User: An arginine on one strand of this target meets both an aromatic ring and an acidic side chain from an antibody Fv. The target is a DUF4258 domain-containing protein from Candidatus Hakubella thermalkaliphila.

Target sequence: MEEKVEFTKYVQLQMQEREINHEAVLDTLKSPGQILSGKKERKIAQKKLDRGGQKGLLRVIFEEGACAKVVITVYWTSKIEKYWR

Starting Fv: VH: EVQLQESGPSLVKPSQTLSLTCSVTGDDISDDDWSWIRKFPGNKLEYMGYIDPEGKTTYHPSLKSRISITRDTSKNQHYLQLSSVTTEDTATYYCANDFFDYWGEGTLVTVSA VL: DIVLTQSPATLSVTPGDSVSLSCRASQSIDFELHWYQQKSHESPRLLIKYARLRASGIPSRFSGSGSGTDFTLSINSVETEDFGMYFCQQIWSLPLTFGGGTKLEIK

How do they fit together?

Model: No binding is measured here; every structure and outcome is a computed prediction. Numbering runs sequentially along each chain. That arginine, target Arg42, touches heavy Phe99 and pairs with heavy Asp101. Heavy CDR2 faces the target helix bearing Tyr10 and Glu17, while light CDR2 covers target Val70 and Ile72.

User: The starting Fv is our template. Is it predicted to bind more tightly with heavy Y50Q, light Y50F and light R52Y?

Model: No, predicted binding is essentially unchanged. In heavy CDR2, Gln50 preserves the hydrogen bond to target Tyr10. In light CDR2, Phe50 covers target Thr8, Val70 and Ile72 as tyrosine does, and neither residue at 52 makes lasting contact. The template stays.

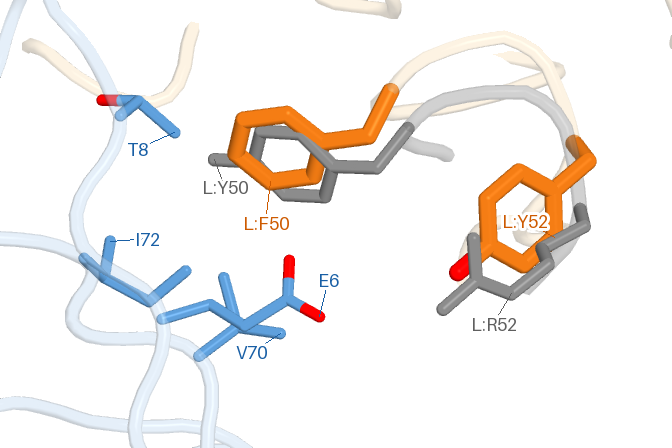
Light Y50F and R52Y with target Glu6, Thr8, Val70 and Ile72; close-ups show old side chains gray, new ones orange and target residues blue. Throughout, dashed lines are the polar contacts of just the one model drawn; some don't hold up in repeat predictions, and the text doesn't count them.

User: Are heavy F99L and Y102K, both in CDR3, predicted to make binding worse?

Model: Yes, worse, so both are dropped. In the template, Phe99 rests against target Arg42, Ile72 and Thr73, and Tyr102 against Lys39 and Lys40. The variant has no reliable placement, but losing two rings and adding a positive charge beside lysines could both hurt.

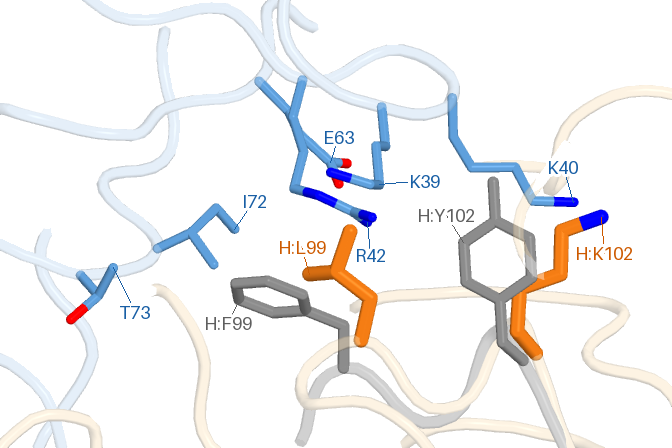
Heavy F99L and Y102K laid onto the earlier design's pose, with target Lys39, Lys40, Arg42 and Ile72.

User: Claim: heavy G26Q with D101Y gives a better predicted binder. Agree or disagree?

Model: Disagree; it is predicted to bind worse, and the template stands. Gly26 in CDR1 only grazes target Lys39, whereas Asp101 touches Lys40 and forms a salt bridge with Arg42. The new arrangement is uncertain, though tyrosine cannot supply that negative charge.

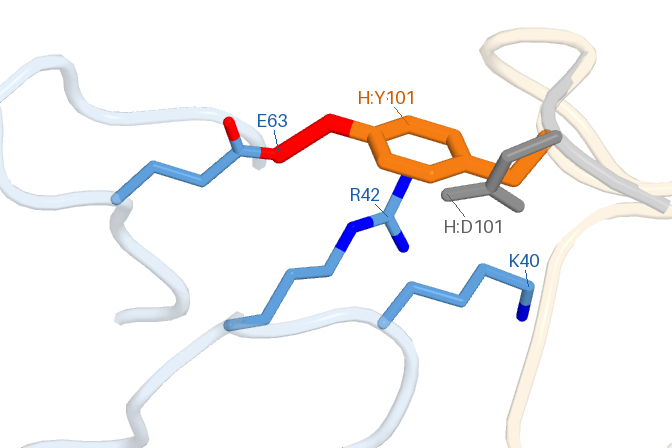
Heavy D101Y with target Lys40, Arg42 and Glu63.

User: Does a variant with heavy D101T, light Y50F and light L53P retain less predicted affinity?

Model: Yes, it retains less and is set aside. Its position on the target is unresolved. Threonine again removes the charge partnering target Arg42. Light Leu53 has no steady contact to lose, but proline might distort CDR2 near the ring at 50.

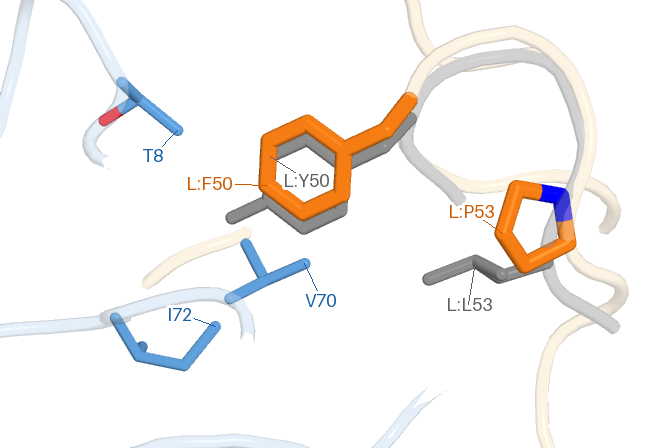
Light Y50F and L53P with target Thr8, Val70 and Ile72.

User: Should light Y50I with W92D be expected to tighten binding?

Model: No, the prediction hardly moves, and the template remains. Ile50 merely brushes target Thr8 and Val70 and misses Ile72. In CDR3, Asp92 replaces tryptophan's packing on target Lys9 with a salt bridge. Heavy Asp33 and the heavy Asp101 backbone add hydrogen bonds to target Gln14 and Lys40, respectively. Gains and losses may cancel.

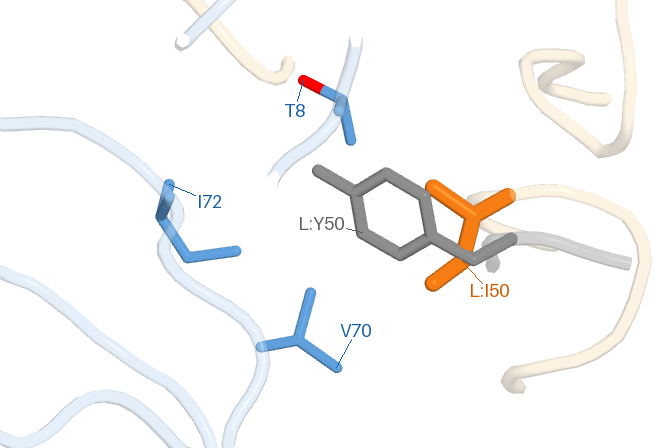
Light Y50I with target Thr8, Val70 and Ile72.

User: Is predicted binding worse with heavy D27L, light K49R and light Y50F?

Model: Yes, worse, so none is kept. Leucine cannot reproduce the salt bridge from Asp27, in heavy CDR1, to target Lys39. Arginine might also fit poorly where light framework Lys49 pairs with target Glu41 and Glu63. Without a dependable model of the complex, both explanations are tentative.

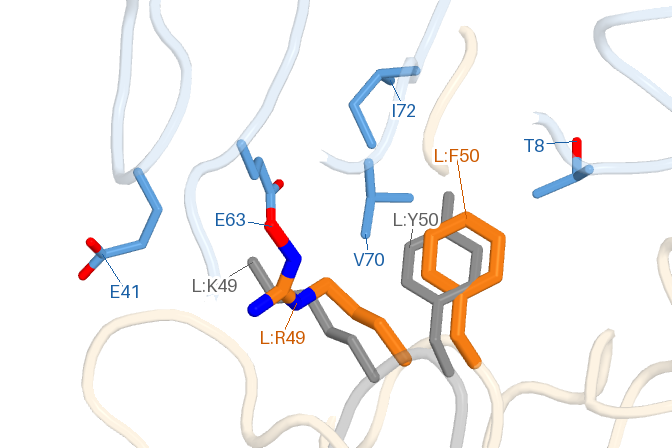
Light Y50F and K49R with target Thr8, Glu41, Glu63, Val70 and Ile72.

User: Claim: heavy Y50E and D52S, in CDR2, improve predicted binding. Agree?

Model: Disagree; it is about equal, leaving the template in place. Glu50 hydrogen-bonds to target Gln14 as well as Tyr10, while Ser52, like the aspartate, scarcely reaches Arg18. Light Ser56 loses its contact with target Lys40. Heavy position 50 seems to accept various hydrogen-bonding side chains.

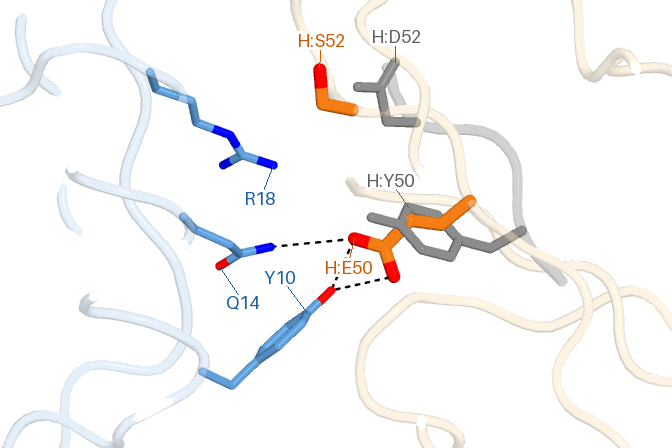
Heavy Y50E and D52S with target Tyr10, Gln14 and Arg18.

User: Do heavy Y102G and light S56R leave less predicted affinity?

Model: Yes, less, and both are discarded. The variant cannot be placed with confidence. Glycine removes the ring lying on target Lys39 and Lys40, and arginine puts a positive charge where Ser56, in light CDR2, touches Lys40. Either could be costly.

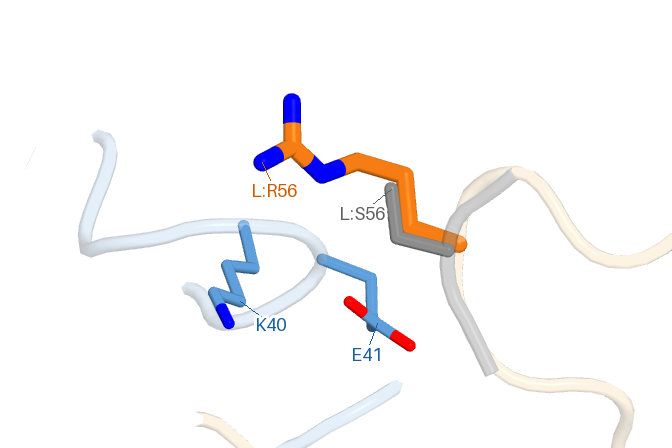
Light S56R with target Lys40 and Glu41.

User: Is binding predicted to be tighter with heavy P53M, light L53I and light L96W?

Model: Yes, far tighter, and this becomes the template. None of the replaced residues has a steady contact. Light Ile53 now settles against target Gly65, while Met53 in heavy CDR2 and Trp96 in light CDR3 still lack one. Elsewhere, light Phe31 gains packing on target Glu6 and Val70, and heavy Asp33 hydrogen-bonds to Tyr10. The loops may sit better overall, but no single change can take the credit.

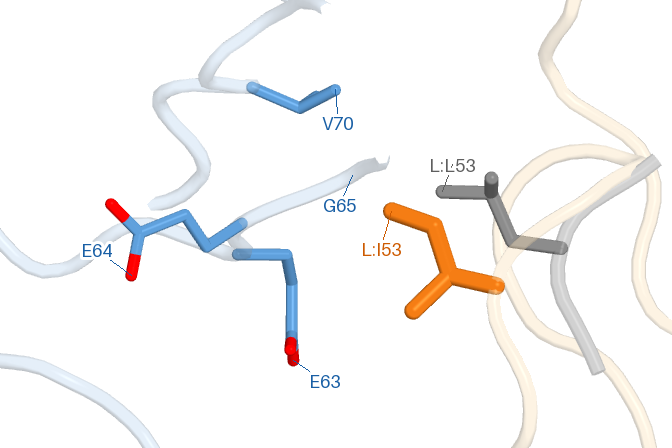
Light L53I with target Glu63, Glu64, Gly65 and Val70.

User: Does the next round, heavy E54F with light W92Y, worsen predicted binding?

Model: No, it's better, and both join the template. Glu54 in heavy CDR2 hardly touches target Arg18, whereas Phe54 lies against Arg18 and Tyr75, plausibly because a ring suits their flat surfaces. Light Tyr92 maintains the packing on target Lys9. Heavy Asp52 gains a salt bridge to target Arg18, heavy Ser30 hydrogen-bonds to Lys82, and heavy Tyr50 takes over the bond to Tyr10 from Asp33.

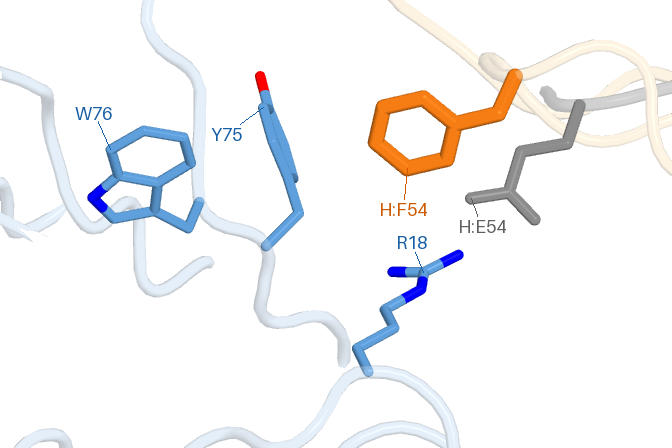
Heavy E54F with target Arg18, Tyr75 and Trp76.

User: Claim: heavy F54L with light E32F makes a stronger predicted binder. Agree?

Model: Disagree; it is predicted to bind far worse, so the template holds. Leu54 keeps target Arg18 but loses Tyr75. In light CDR1, Phe32 touches target Thr8 and Val70 but cannot make glutamate's hydrogen bond to the Lys9 backbone. Heavy Phe99 also slips off target Ile61. New salt bridges to target Lys39 and Glu41 apparently fail to compensate.

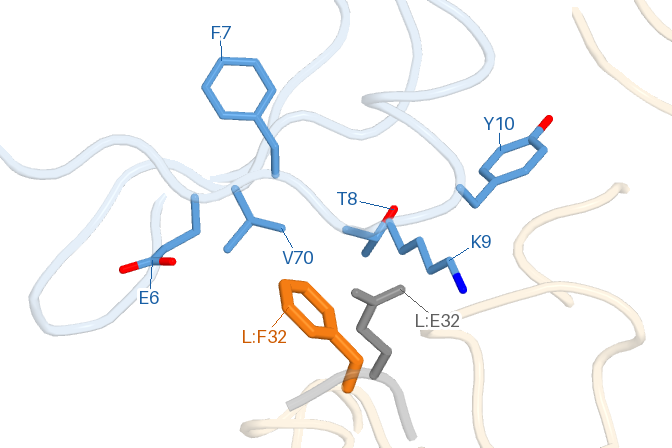
Light E32F with target Thr8, Lys9, Tyr10 and Val70.

User: Do light R52S and Y92D lower the predicted affinity?

Model: No, it stays about the same, as does the template. Position 52 remains off the target. Asp92 adds a salt bridge to its packing on target Lys9, but the heavy chain loses contacts from Ser30 to Lys82, Phe54 to Tyr75 and Tyr102 to Lys39, perhaps offsetting it.

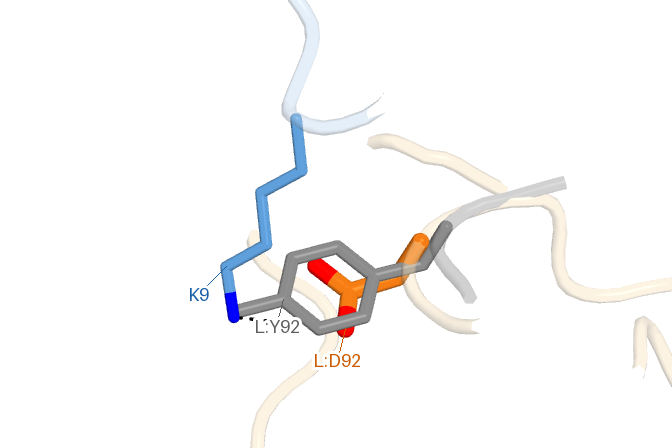
Light Y92D with target Lys9.

User: Are heavy D32R, F99T and Y102S predicted to tighten binding?

Model: No, predicted binding is far weaker, and all are rejected. In CDR1, Asp32 has no steady contact, but Arg32 presses a like charge against target Arg42. The smaller Thr99 and Ser102 barely reach target Ile72 and Lys40, respectively. The salt bridges from heavy Asp27 to Lys39 and Asp101 to Arg42 also disappear. Repulsion and lost packing probably compound each other.

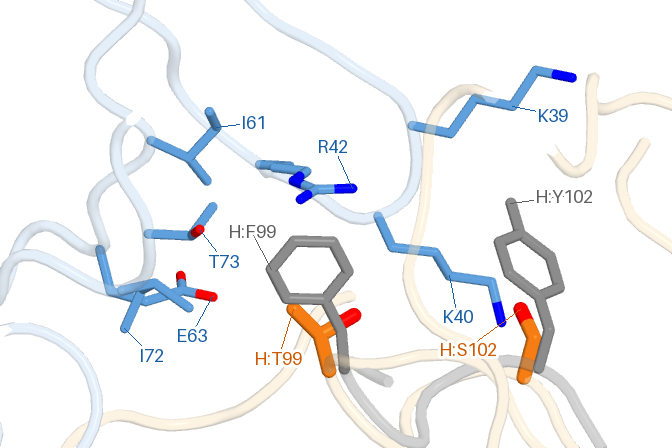
Heavy F99T and Y102S with target Lys39, Lys40, Arg42, Ile61 and Ile72.

User: Is the template predicted to bind worse with just light K49R and Y50F?

Model: Yes, worse, so neither stays. Arg49 keeps lysine's salt bridge with target Glu63 but brings its charge close to Arg42. Phe50 exchanges contact with target Glu63 for Val70, and light Ile53 leaves Gly65. Since Y50F also appears in the neutral first round, arginine is the likelier cause, though it is never changed alone.

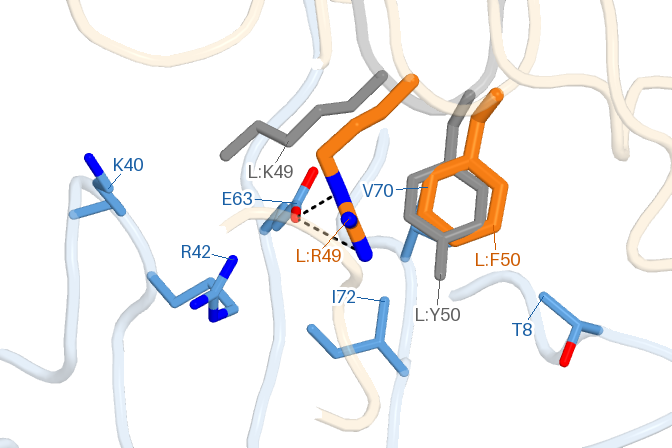
Light Y50F and K49R with target Thr8, Arg42, Glu63, Val70 and Ile72.

User: Claim: heavy D28R with F99L binds better in the prediction. Agree?

Model: Disagree; it binds worse there, and the template is unchanged. Asp28 in CDR1 pairs with target Lys82, while Arg28 finds no lasting partner. Leu99 still touches target Arg42 and Ile72 but misses Ile61, and light Tyr50 loses Glu63. Both the lost charge pair and the smaller side chain may matter.

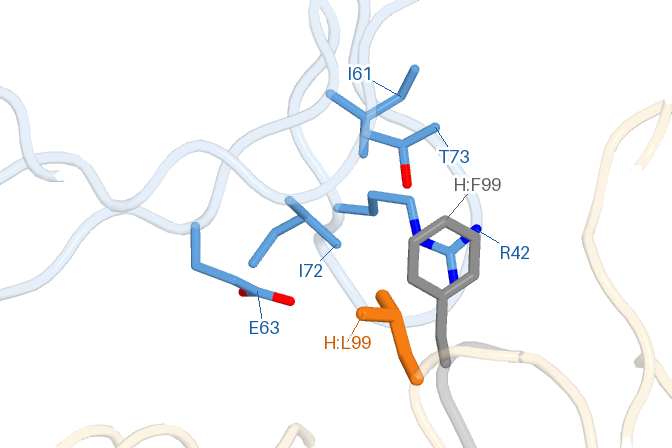
Heavy F99L with target Arg42, Ile61, Ile72 and Thr73.

User: Do heavy D33G and T58R leave less predicted affinity?

Model: No, the variant holds more and becomes the template. Asp33 in CDR1 only skims target Gln14, so glycine gives up little directly. In CDR2, Thr58 makes no steady contact, but the longer Arg58 forms a salt bridge with target Glu17. That plausibly outweighs the lost hydrogen bond from heavy Ser30 to Lys82, although glycine may contribute too.

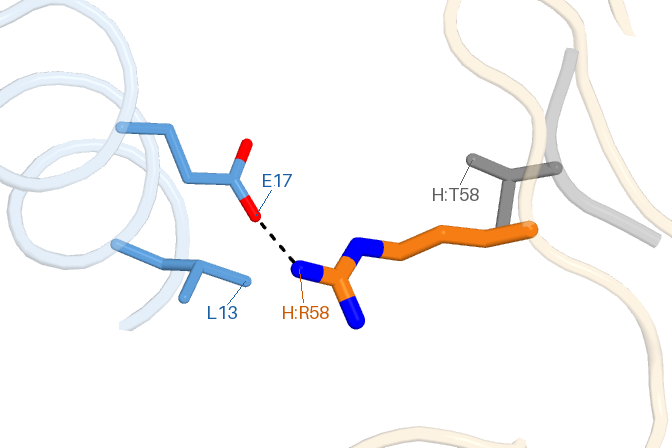
Heavy T58R with target Leu13 and Glu17.

User: Which design comes out best overall?

Model: This last template, with a confidently modelled interface and far better predicted binding than the start. It carries heavy D33G, P53M, E54F and T58R, plus light L53I, W92Y and L96W. Heavy Met53 now rests on target Tyr75, and light Trp96 on Tyr10.

Final Fv: VH: EVQLQESGPSLVKPSQTLSLTCSVTGDDISDDGWSWIRKFPGNKLEYMGYIDMFGKTRYHPSLKSRISITRDTSKNQHYLQLSSVTTEDTATYYCANDFFDYWGEGTLVTVSA VL: DIVLTQSPATLSVTPGDSVSLSCRASQSIDFELHWYQQKSHESPRLLIKYARIRASGIPSRFSGSGSGTDFTLSINSVETEDFGMYFCQQIYSLPWTFGGGTKLEIK

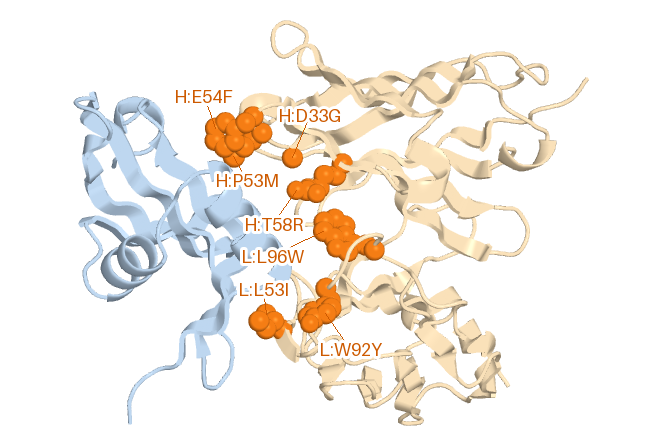
The whole final complex, target pale blue and binder pale orange, with side chains that differ from the start as orange spheres.

User: What does this target want from a binder?

Model: The predictions favor acids facing its basic residues: heavy Asp27 at Lys39, Asp101 at Arg42, Asp28 and Asp31 at Lys82, and Asp52 at Arg18. Positive charges suit its glutamates, with heavy Lys56 and Arg58 at Glu17 and light Lys49 at Glu63.

They also favor rings at heavy 99, over target Arg42, Ile61 and Ile72; heavy 102, against Lys40; and heavy 54, against Arg18 and Tyr75. Hydrophobic heavy Met53, light Ile53 and light Trp96 fill out the interface, and light Glu32 hydrogen-bonds to the target's Lys9 backbone. Heavy 50 and light 50, 52 and 92 appear more tolerant.

Because the changes come in groups, individual roles remain inferences. On that basis, the predictions argue against shrinking those three heavy-chain rings, removing the acids at heavy 27, 28 and 101 or light 32, and bringing extra positive charge near target Lys40 or Arg42.